Minibinder variants against a MarR family regulator

The target is a MarR family transcriptional regulator from Dehalococcoidia.

Target sequence: MEYSEAYKWDPNDAASLLLMRSRRAIYKELEKAYFKIGISPEQAGVFDQIATKGKATISDITHRLLREPHTILGLINRMEANGLIFKEKDPDNHSMITISLTEKGYDVYWQMLEIRNNMVKPTSVLADDEREQLEKLLQKILDASLDRLGKYIGNKDAQ

Starting binder: SVKEVLEMYGRAFSHFNPVMAQLNFLLKYLQRELAEEVAKGDNPALAADYLNKVGKALGLMAQETKEYGKMVKRIMKKLAEELAK

Modelled complex:
Amino acid sequence: MEYSEAYKWDPNDAASLLLMRSRRAIYKELEKAYFKIGISPEQAGVFDQIATKGKATISDITHRLLREPHTILGLINRMEANGLIFKEKDPDNHSMITISLTEKGYDVYWQMLEIRNNMVKPTSVLADDEREQLEKLLQKILDASLDRLGKYIGNKDAQ
Amino acid sequence: SVKEVLEMYGRAFSHFNPVMAQLNFLLKYLQRELAEEVAKGDNPALAADYLNKVGKALGLMAQETKEYGKMVKRIMKKLAEELAK
Repeated sequence: MEYSEAYKWDPNDAASLLLMRSRRAIYKELEKAYFKIGISPEQAGVFDQIATKGKATISDITHRLLREPHTILGLINRMEANGLIFKEKDPDNHSMITISLTEKGYDVYWQMLEIRNNMVKPTSVLADDEREQLEKLLQKILDASLDRLGKYIGNKDAQ
Repeated sequence: SVKEVLEMYGRAFSHFNPVMAQLNFLLKYLQRELAEEVAKGDNPALAADYLNKVGKALGLMAQETKEYGKMVKRIMKKLAEELAK
């Protein structure tokens, strides 16, 4: 098995093109909706990750957003500079940075949730069975892609 | 198949669980702020605003619970159909 064949991508695959265009269109809807409160869709993802467990690590956020660590660090630094979050080193593990909301962060997060809950959901044009099938297919694609990402450096068949 | 129905449940729970955690996180903050303003007793308009936000957060939790319950009912029906085969 040749290493390069695992990453051969056909840019003319209509399903892949529609998936990427659909994601971009939905992203623009979110971007427009959040403009009034001055946050990006990526920053909304950081808020969601923090709110799930009360705090988040850089690793948690990187995994959720599927972005390069340096991009995530830049995003976090901008959010901290805007007074939305604060960073702490874990007292028991100095290599671990945890991220929490400030008082201003809580207020912005509430506004974000109100905006999002008043938006038309992107999948509302689908019937229930169509949405279920789409979820199944998207999960299958995501799992396969994440698996390739985990294997593409140094991971080969026995040959 | 039974496996596909169980995977359907897993996806439904994977959405429901973190959404409820996020709403509860916010609700705890709002309840604390409300309790502080009530204890001060000098800004009834702000206390009313926090109370309204608490009510909205609880309403969103009820809505999510209702949607999850609908999904669980549909999953149980599909499972029963698969087991009858």

All structures and outcomes here are computer predictions rather than measurements, with binding judged by how a model scores the interface.

Problem: Binder Pro18 only grazes target Thr52. With the starting design as the baseline, what does p.Pro18Glu do?

Solution: Predicted affinity rises sharply, and this variant becomes the baseline. Glu18 rests against target Thr52 and forms a salt bridge with Arg64, a charge pairing that proline cannot offer and the likely source of the gain.

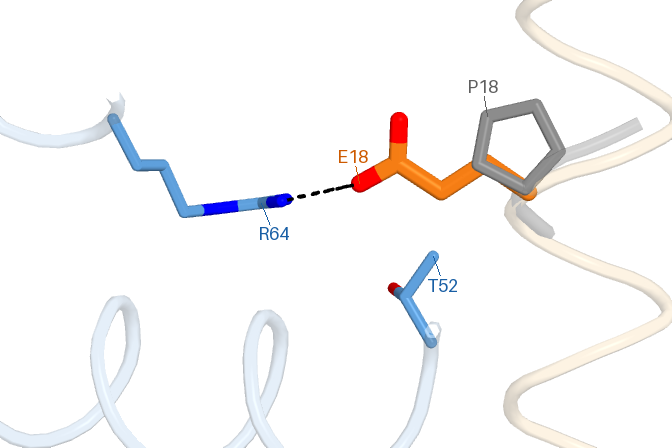
The p.Pro18Glu edit, with the old side chain gray, the new one orange, and target Thr52 and Arg64 blue. Each close-up shows one of several predicted models, with close polar atoms joined by dashes; the text counts only contacts that most of the models share.

Problem: Binder Met8 lies against target Glu132 and binder Leu60 against target Asn117, while binder Arg32 has no lasting partner. How does p.Met8Ser/p.Arg32Ala/p.Leu60Met fare?

Solution: It ties with the baseline, which stays. Ser8 only brushes target Glu132, Ala32 remains free, and Met60 keeps the Asn117 contact. The packing of Met8 may therefore matter little.

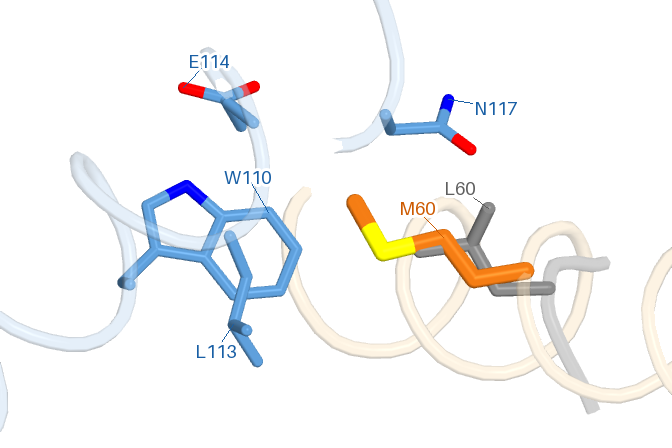
The p.Leu60Met edit beside target Trp110, Leu113, Glu114 and Asn117.

Problem: Binder Glu18 pairs with target Arg64, Phe25 nestles among target Ala51, Gly54, Leu101 and Tyr106, and Arg74 meets target Asp128 and Glu132. What follows from p.Glu18Asn/p.Phe25Ile/p.Arg74Asn?

Solution: Predicted affinity falls steeply, and the model cannot place the binder reliably. Neutral asparagines cannot form salt bridges, and isoleucine probably fills less of the pocket than a phenyl ring, but these effects cannot be separated.

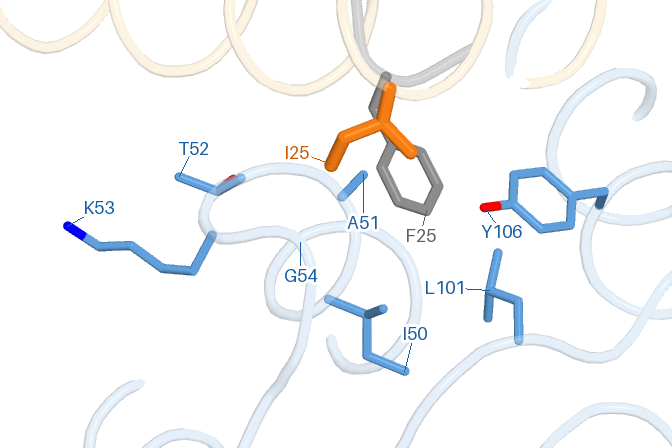
The p.Phe25Ile edit overlaid on the baseline pose, near target Ala51, Gly54, Leu101 and Tyr106.

Problem: Binder Leu26 touches target Tyr109, Trp110 and Leu113. What happens with p.Glu18Asp/p.Phe25Thr/p.Leu26Trp, which also alters the salt-bridging Glu18 and pocket-filling Phe25?

Solution: The variant is far inferior by the score, with no dependable binding geometry. Aspartate may fall short of target Arg64, threonine may underfill the pocket, and tryptophan may crowd the target helix.

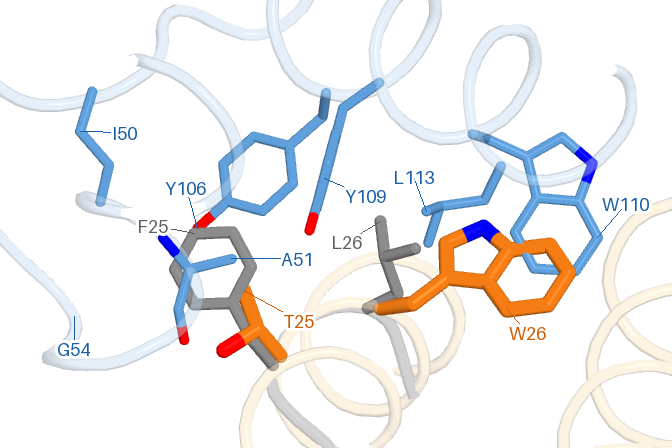
The p.Phe25Thr/p.Leu26Trp edits on the baseline pose, with target Ala51, Tyr106, Tyr109, Trp110 and Leu113.

Problem: Binder Gln22 sits against target Asp48 and Ala51 and hydrogen-bonds to Thr52. Binder Arg32 is free, and Leu60 meets target Asn117. What about p.Gln22Ile/p.Arg32Leu/p.Leu60Tyr?

Solution: The modelled interface deteriorates severely, leaving the new contacts uncertain. An isoleucine side chain cannot make the hydrogen bond, and tyrosine may be too bulky at position 60.

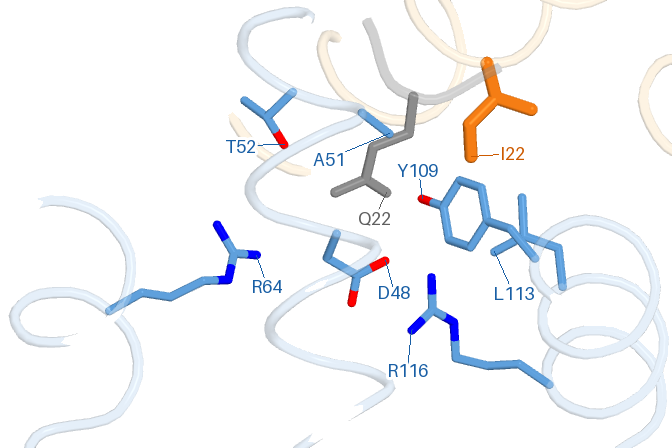
The p.Gln22Ile edit on the baseline pose, facing target Asp48, Ala51 and Thr52.

Problem: Binder Lys53 leans on target Trp110, while Arg74 lies along target Asp128 and pairs with Glu132. How does p.Lys53Ala/p.Arg74Gln compare?

Solution: It underperforms heavily in silico and yields no trustworthy complex. Alanine lacks lysine's long carbon stem and glutamine lacks arginine's charge, so lost packing, a lost salt bridge or both could be responsible.

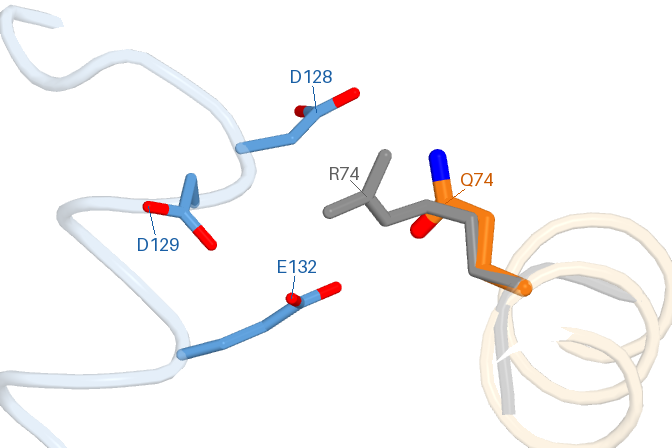
The p.Arg74Gln edit on the baseline pose, near target Asp128, Asp129 and Glu132.

Problem: Binder Leu26 contacts target Tyr109, Trp110 and Leu113, and binder Leu60 contacts target Asn117. What does p.Leu26Ile/p.Leu60Met do?

Solution: The modelled interface improves, and both edits join the baseline. Ile26 touches target Trp110 and Leu113, while Met60 spans target Trp110, Glu114 and Asn117. The pair plausibly fits more snugly around the tryptophan. Met60 brought no gain alongside other edits earlier, so neither edit can take sole credit.

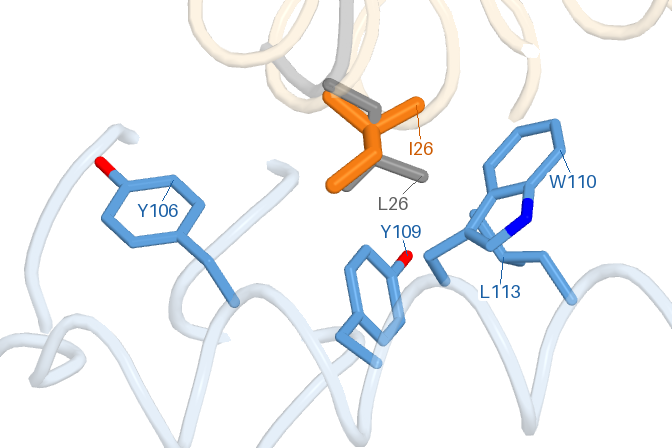
The p.Leu26Ile edit among target Tyr106, Tyr109, Trp110 and Leu113.

Problem: Binder Ile26 meets target Trp110 and Leu113, while binder Tyr29 rests on target Tyr106 and hydrogen-bonds to Glu103 and Asp107. What comes of p.Ile26Tyr/p.Tyr29Leu?

Solution: Predicted affinity falls a long way, and the binder's placement becomes unclear. Leucine has no hydroxyl for those hydrogen bonds, and a large ring at position 26 may again cause crowding.

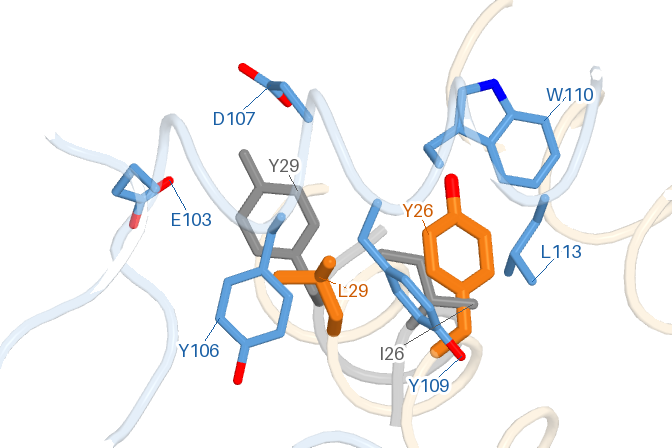
The p.Ile26Tyr/p.Tyr29Leu edits on the baseline pose, with target Glu103, Tyr106, Asp107 and Trp110.

Problem: Binder Met8 touches target Glu132, and binder Asn52 has no regular partner. How does p.Met8Glu/p.Asn52Asp fare?

Solution: Predicted affinity holds about level, so the baseline stands. Asp52 stays free, and Glu8 sits near the like charge of target Glu132 without evident cost, again suggesting a tolerant position.

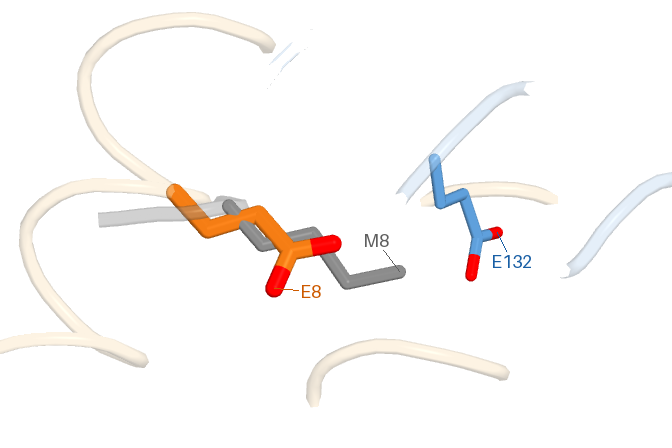
The p.Met8Glu edit next to target Glu132.

Problem: Binder Phe13 makes no lasting contact, Glu33 lies near the similarly charged target Glu103, and Met71 skims target Glu132. What follows from p.Phe13Thr/p.Glu33Lys/p.Met71Arg?

Solution: The variant outperforms the baseline in silico and replaces it. Lys33 forms a salt bridge with target Glu103 and Arg71 with target Glu135, while Thr13 stays free. Binder Arg11, Arg74 and Lys78 lose bridges to target Glu135, Asp128 and Glu132, respectively. Turning repulsion into attraction at position 33 is a plausible benefit, though no edit is isolated.

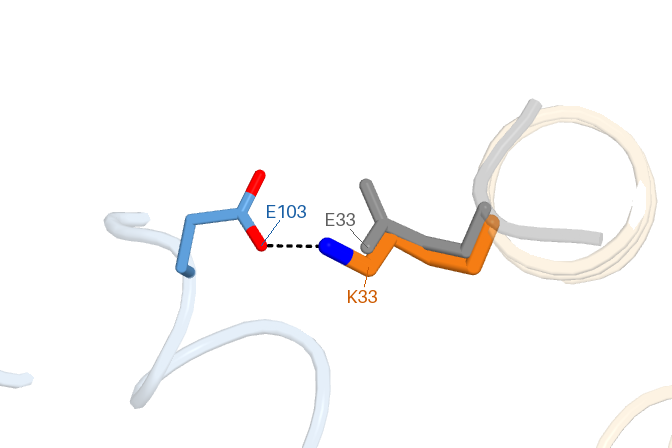
The p.Glu33Lys edit opposite target Glu103.

Problem: Binder Leu30 and Ala57 both border target Trp110, whereas binder Asp49 has no stable contact. What about p.Leu30Phe/p.Asp49Glu/p.Ala57Val?

Solution: It is comparable by the score and is not kept. Phe30 and Val57 still meet target Trp110, and Glu49 is free. Binder Ile26 loses target Tyr106 and Tyr109, and binder Tyr29 loses its hydrogen bond to target Asp107, perhaps offsetting any benefit of added bulk.

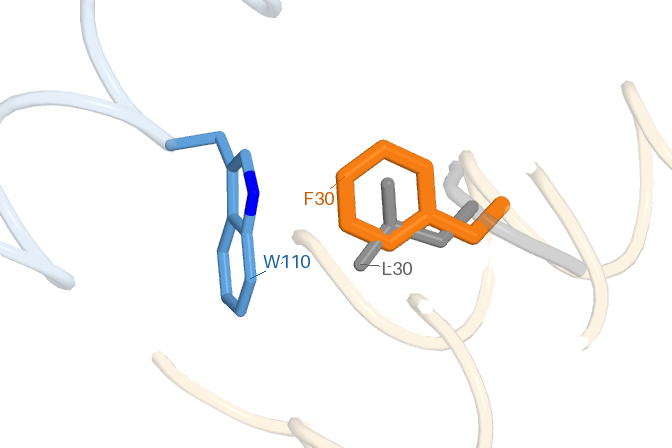
The p.Leu30Phe edit against target Trp110.

Problem: Binder Gln22 hydrogen-bonds to target Thr52 and Tyr29 to target Glu103 and Asp107, while binder Arg74 engages target Asp128 and Glu132. How does p.Gln22Arg/p.Tyr29Glu/p.Arg74Lys compare?

Solution: The modelled interface deteriorates. Arg22 keeps glutamine's contacts but brings positive charge near target Arg64 and Arg116. Glu29 touches target Tyr106 without tyrosine's hydrogen bonds, and Lys74 hardly reaches the two acids. Each could contribute.

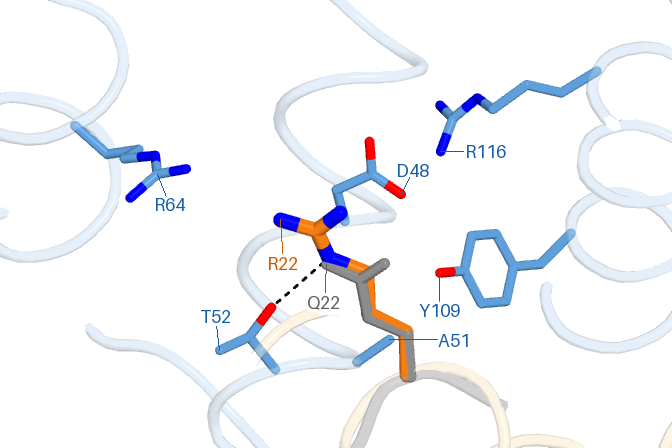
The p.Gln22Arg edit amid target Asp48, Thr52, Arg64 and Arg116.

Problem: What does p.Tyr29Ile/p.Arg74Lys do, replacing the binder's hydrogen-bond partner for target Glu103 and Asp107 and its salt-bridge partner for target Glu132?

Solution: The result is inferior by the score. Ile29 retains target Tyr106 but loses the hydrogen bonds, and binder Phe25 and Ile26 lose some packing against target tyrosines. Lys74 here bridges to target Asp129 and Glu132, so the loss of Tyr29 is the likelier cause, though unproven.

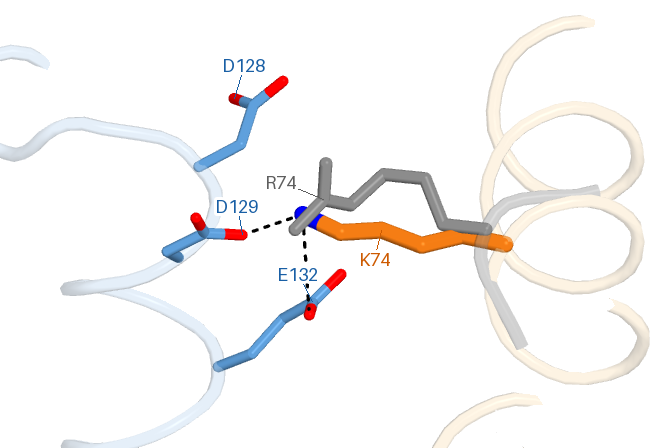
The p.Arg74Lys edit near target Asp128, Asp129 and Glu132.

Problem: Binder Leu30 rests against target Trp110. What does p.Leu30Phe do alone?

Solution: Predicted affinity scarcely moves, and leucine stays. Phe30 keeps the tryptophan contact and binder Lys78 gains a bridge to target Glu132, but binder Ile26 loses target Tyr109 and binder Tyr29 loses target Asp107. These shifts may cancel out.

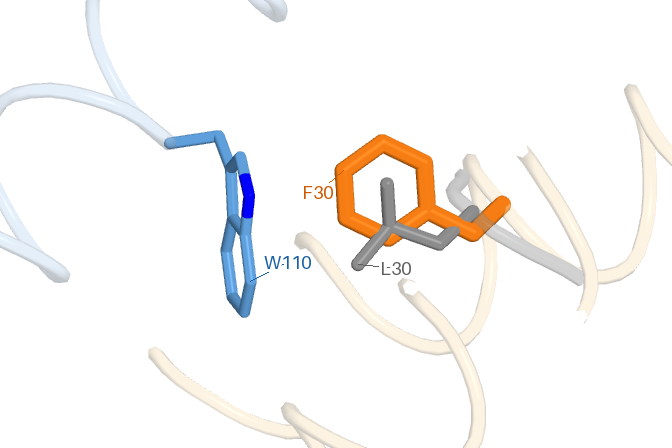
The p.Leu30Phe edit beside target Trp110.

Problem: Neither Asn24 nor Gln31 of the binder consistently touches the target. How does p.Asn24Ile/p.Gln31Glu fare?

Solution: It roughly matches the baseline in silico and is not carried forward. The new side chains do not engage the target either, which probably explains the result.

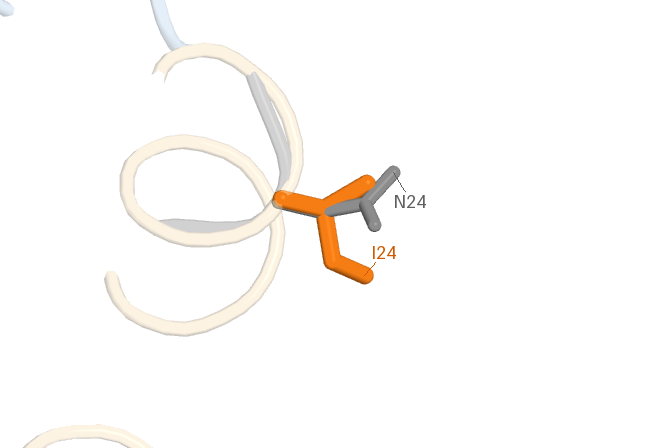
The p.Asn24Ile edit, with no target residue near enough to draw.

Problem: Binder Leu30 and Ala57 touch target Trp110, and binder Arg32 now brushes target Tyr106. What comes of p.Leu30Phe/p.Arg32Ala/p.Ala57Val?

Solution: The modelled interface is about as good as before, and the baseline remains. Phe30 and Val57 hold the tryptophan contacts, while Ala32 makes none. Modest growth around target Trp110 seems tolerated, and binder Arg32 looks dispensable.

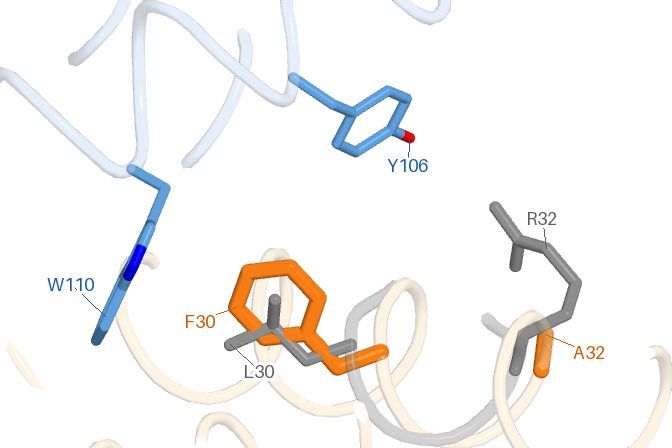
The p.Leu30Phe/p.Arg32Ala edits with target Tyr106 and Trp110.

Problem: Binder Leu30 and Ala57 border target Trp110, and binder Lys33 pairs with target Glu103. What happens with p.Leu30Trp/p.Lys33Tyr/p.Ala57Ile?

Solution: Predicted affinity falls sharply, and no reliable arrangement emerges. Tyrosine cannot keep the salt bridge, and Trp30 and Ile57 may overfill space that accepts phenylalanine and valine. Their separate effects are unknown.

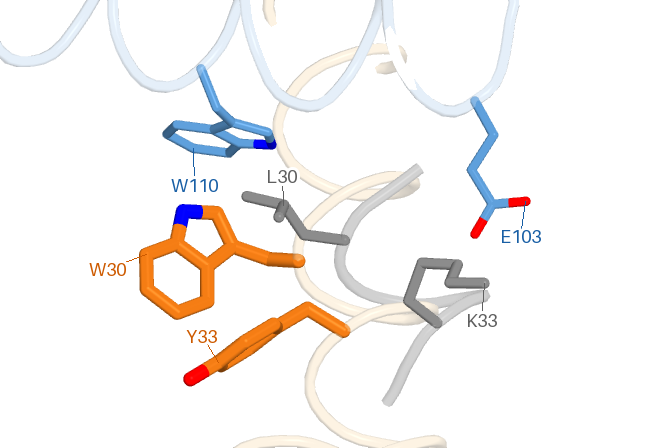
The p.Leu30Trp/p.Lys33Tyr edits on the baseline pose, with target Glu103 and Trp110.

The best design overall, far superior to the start by the score, carries p.Phe13Thr/p.Pro18Glu/p.Leu26Ile/p.Glu33Lys/p.Leu60Met/p.Met71Arg.

Final binder: SVKEVLEMYGRATSHFNEVMAQLNFILKYLQRKLAEEVAKGDNPALAADYLNKVGKALGMMAQETKEYGKRVKRIMKKLAEELAK

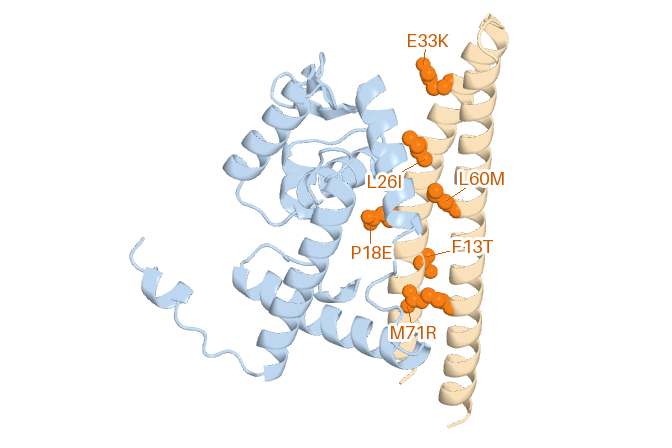
The whole final complex, with the target pale blue, the binder pale orange, and side chains that differ from the start as orange spheres.

The predictions favor a binder with a closely fitted hydrophobic center. On its first helix, aromatic Phe25 occupies the pocket formed by target Ala51, Gly54, Leu101, Tyr106 and Tyr109. Target Trp110 is surrounded by the binder's medium-sized Ile26 and Leu30 and, from the second helix, small Ala57, flexible Met60 and long Lys53 and Lys56. Alongside, binder Gln22 supplies an uncharged hydrogen-bond partner for target Thr52, and binder Tyr29 does so for target Glu103 and Asp107.

Around that center, the predictions favor complementary charges. The clearest case is binder Glu18 facing target Arg64. Support for binder Lys33, Arg71 and Arg74, facing target Glu103, Glu135 and Glu132, comes only from combined edits. Binder positions 8, 24, 31, 32, 49 and 52 appear to tolerate the substitutions tried.

The cautions also rest on combined edits. The predictions argue against shrinking binder Phe25 or Lys53, replacing Gln22 or Tyr29, putting large rings at positions 26 or 60, overfilling positions 30 and 57, and removing the charges at positions 18, 33 and 74.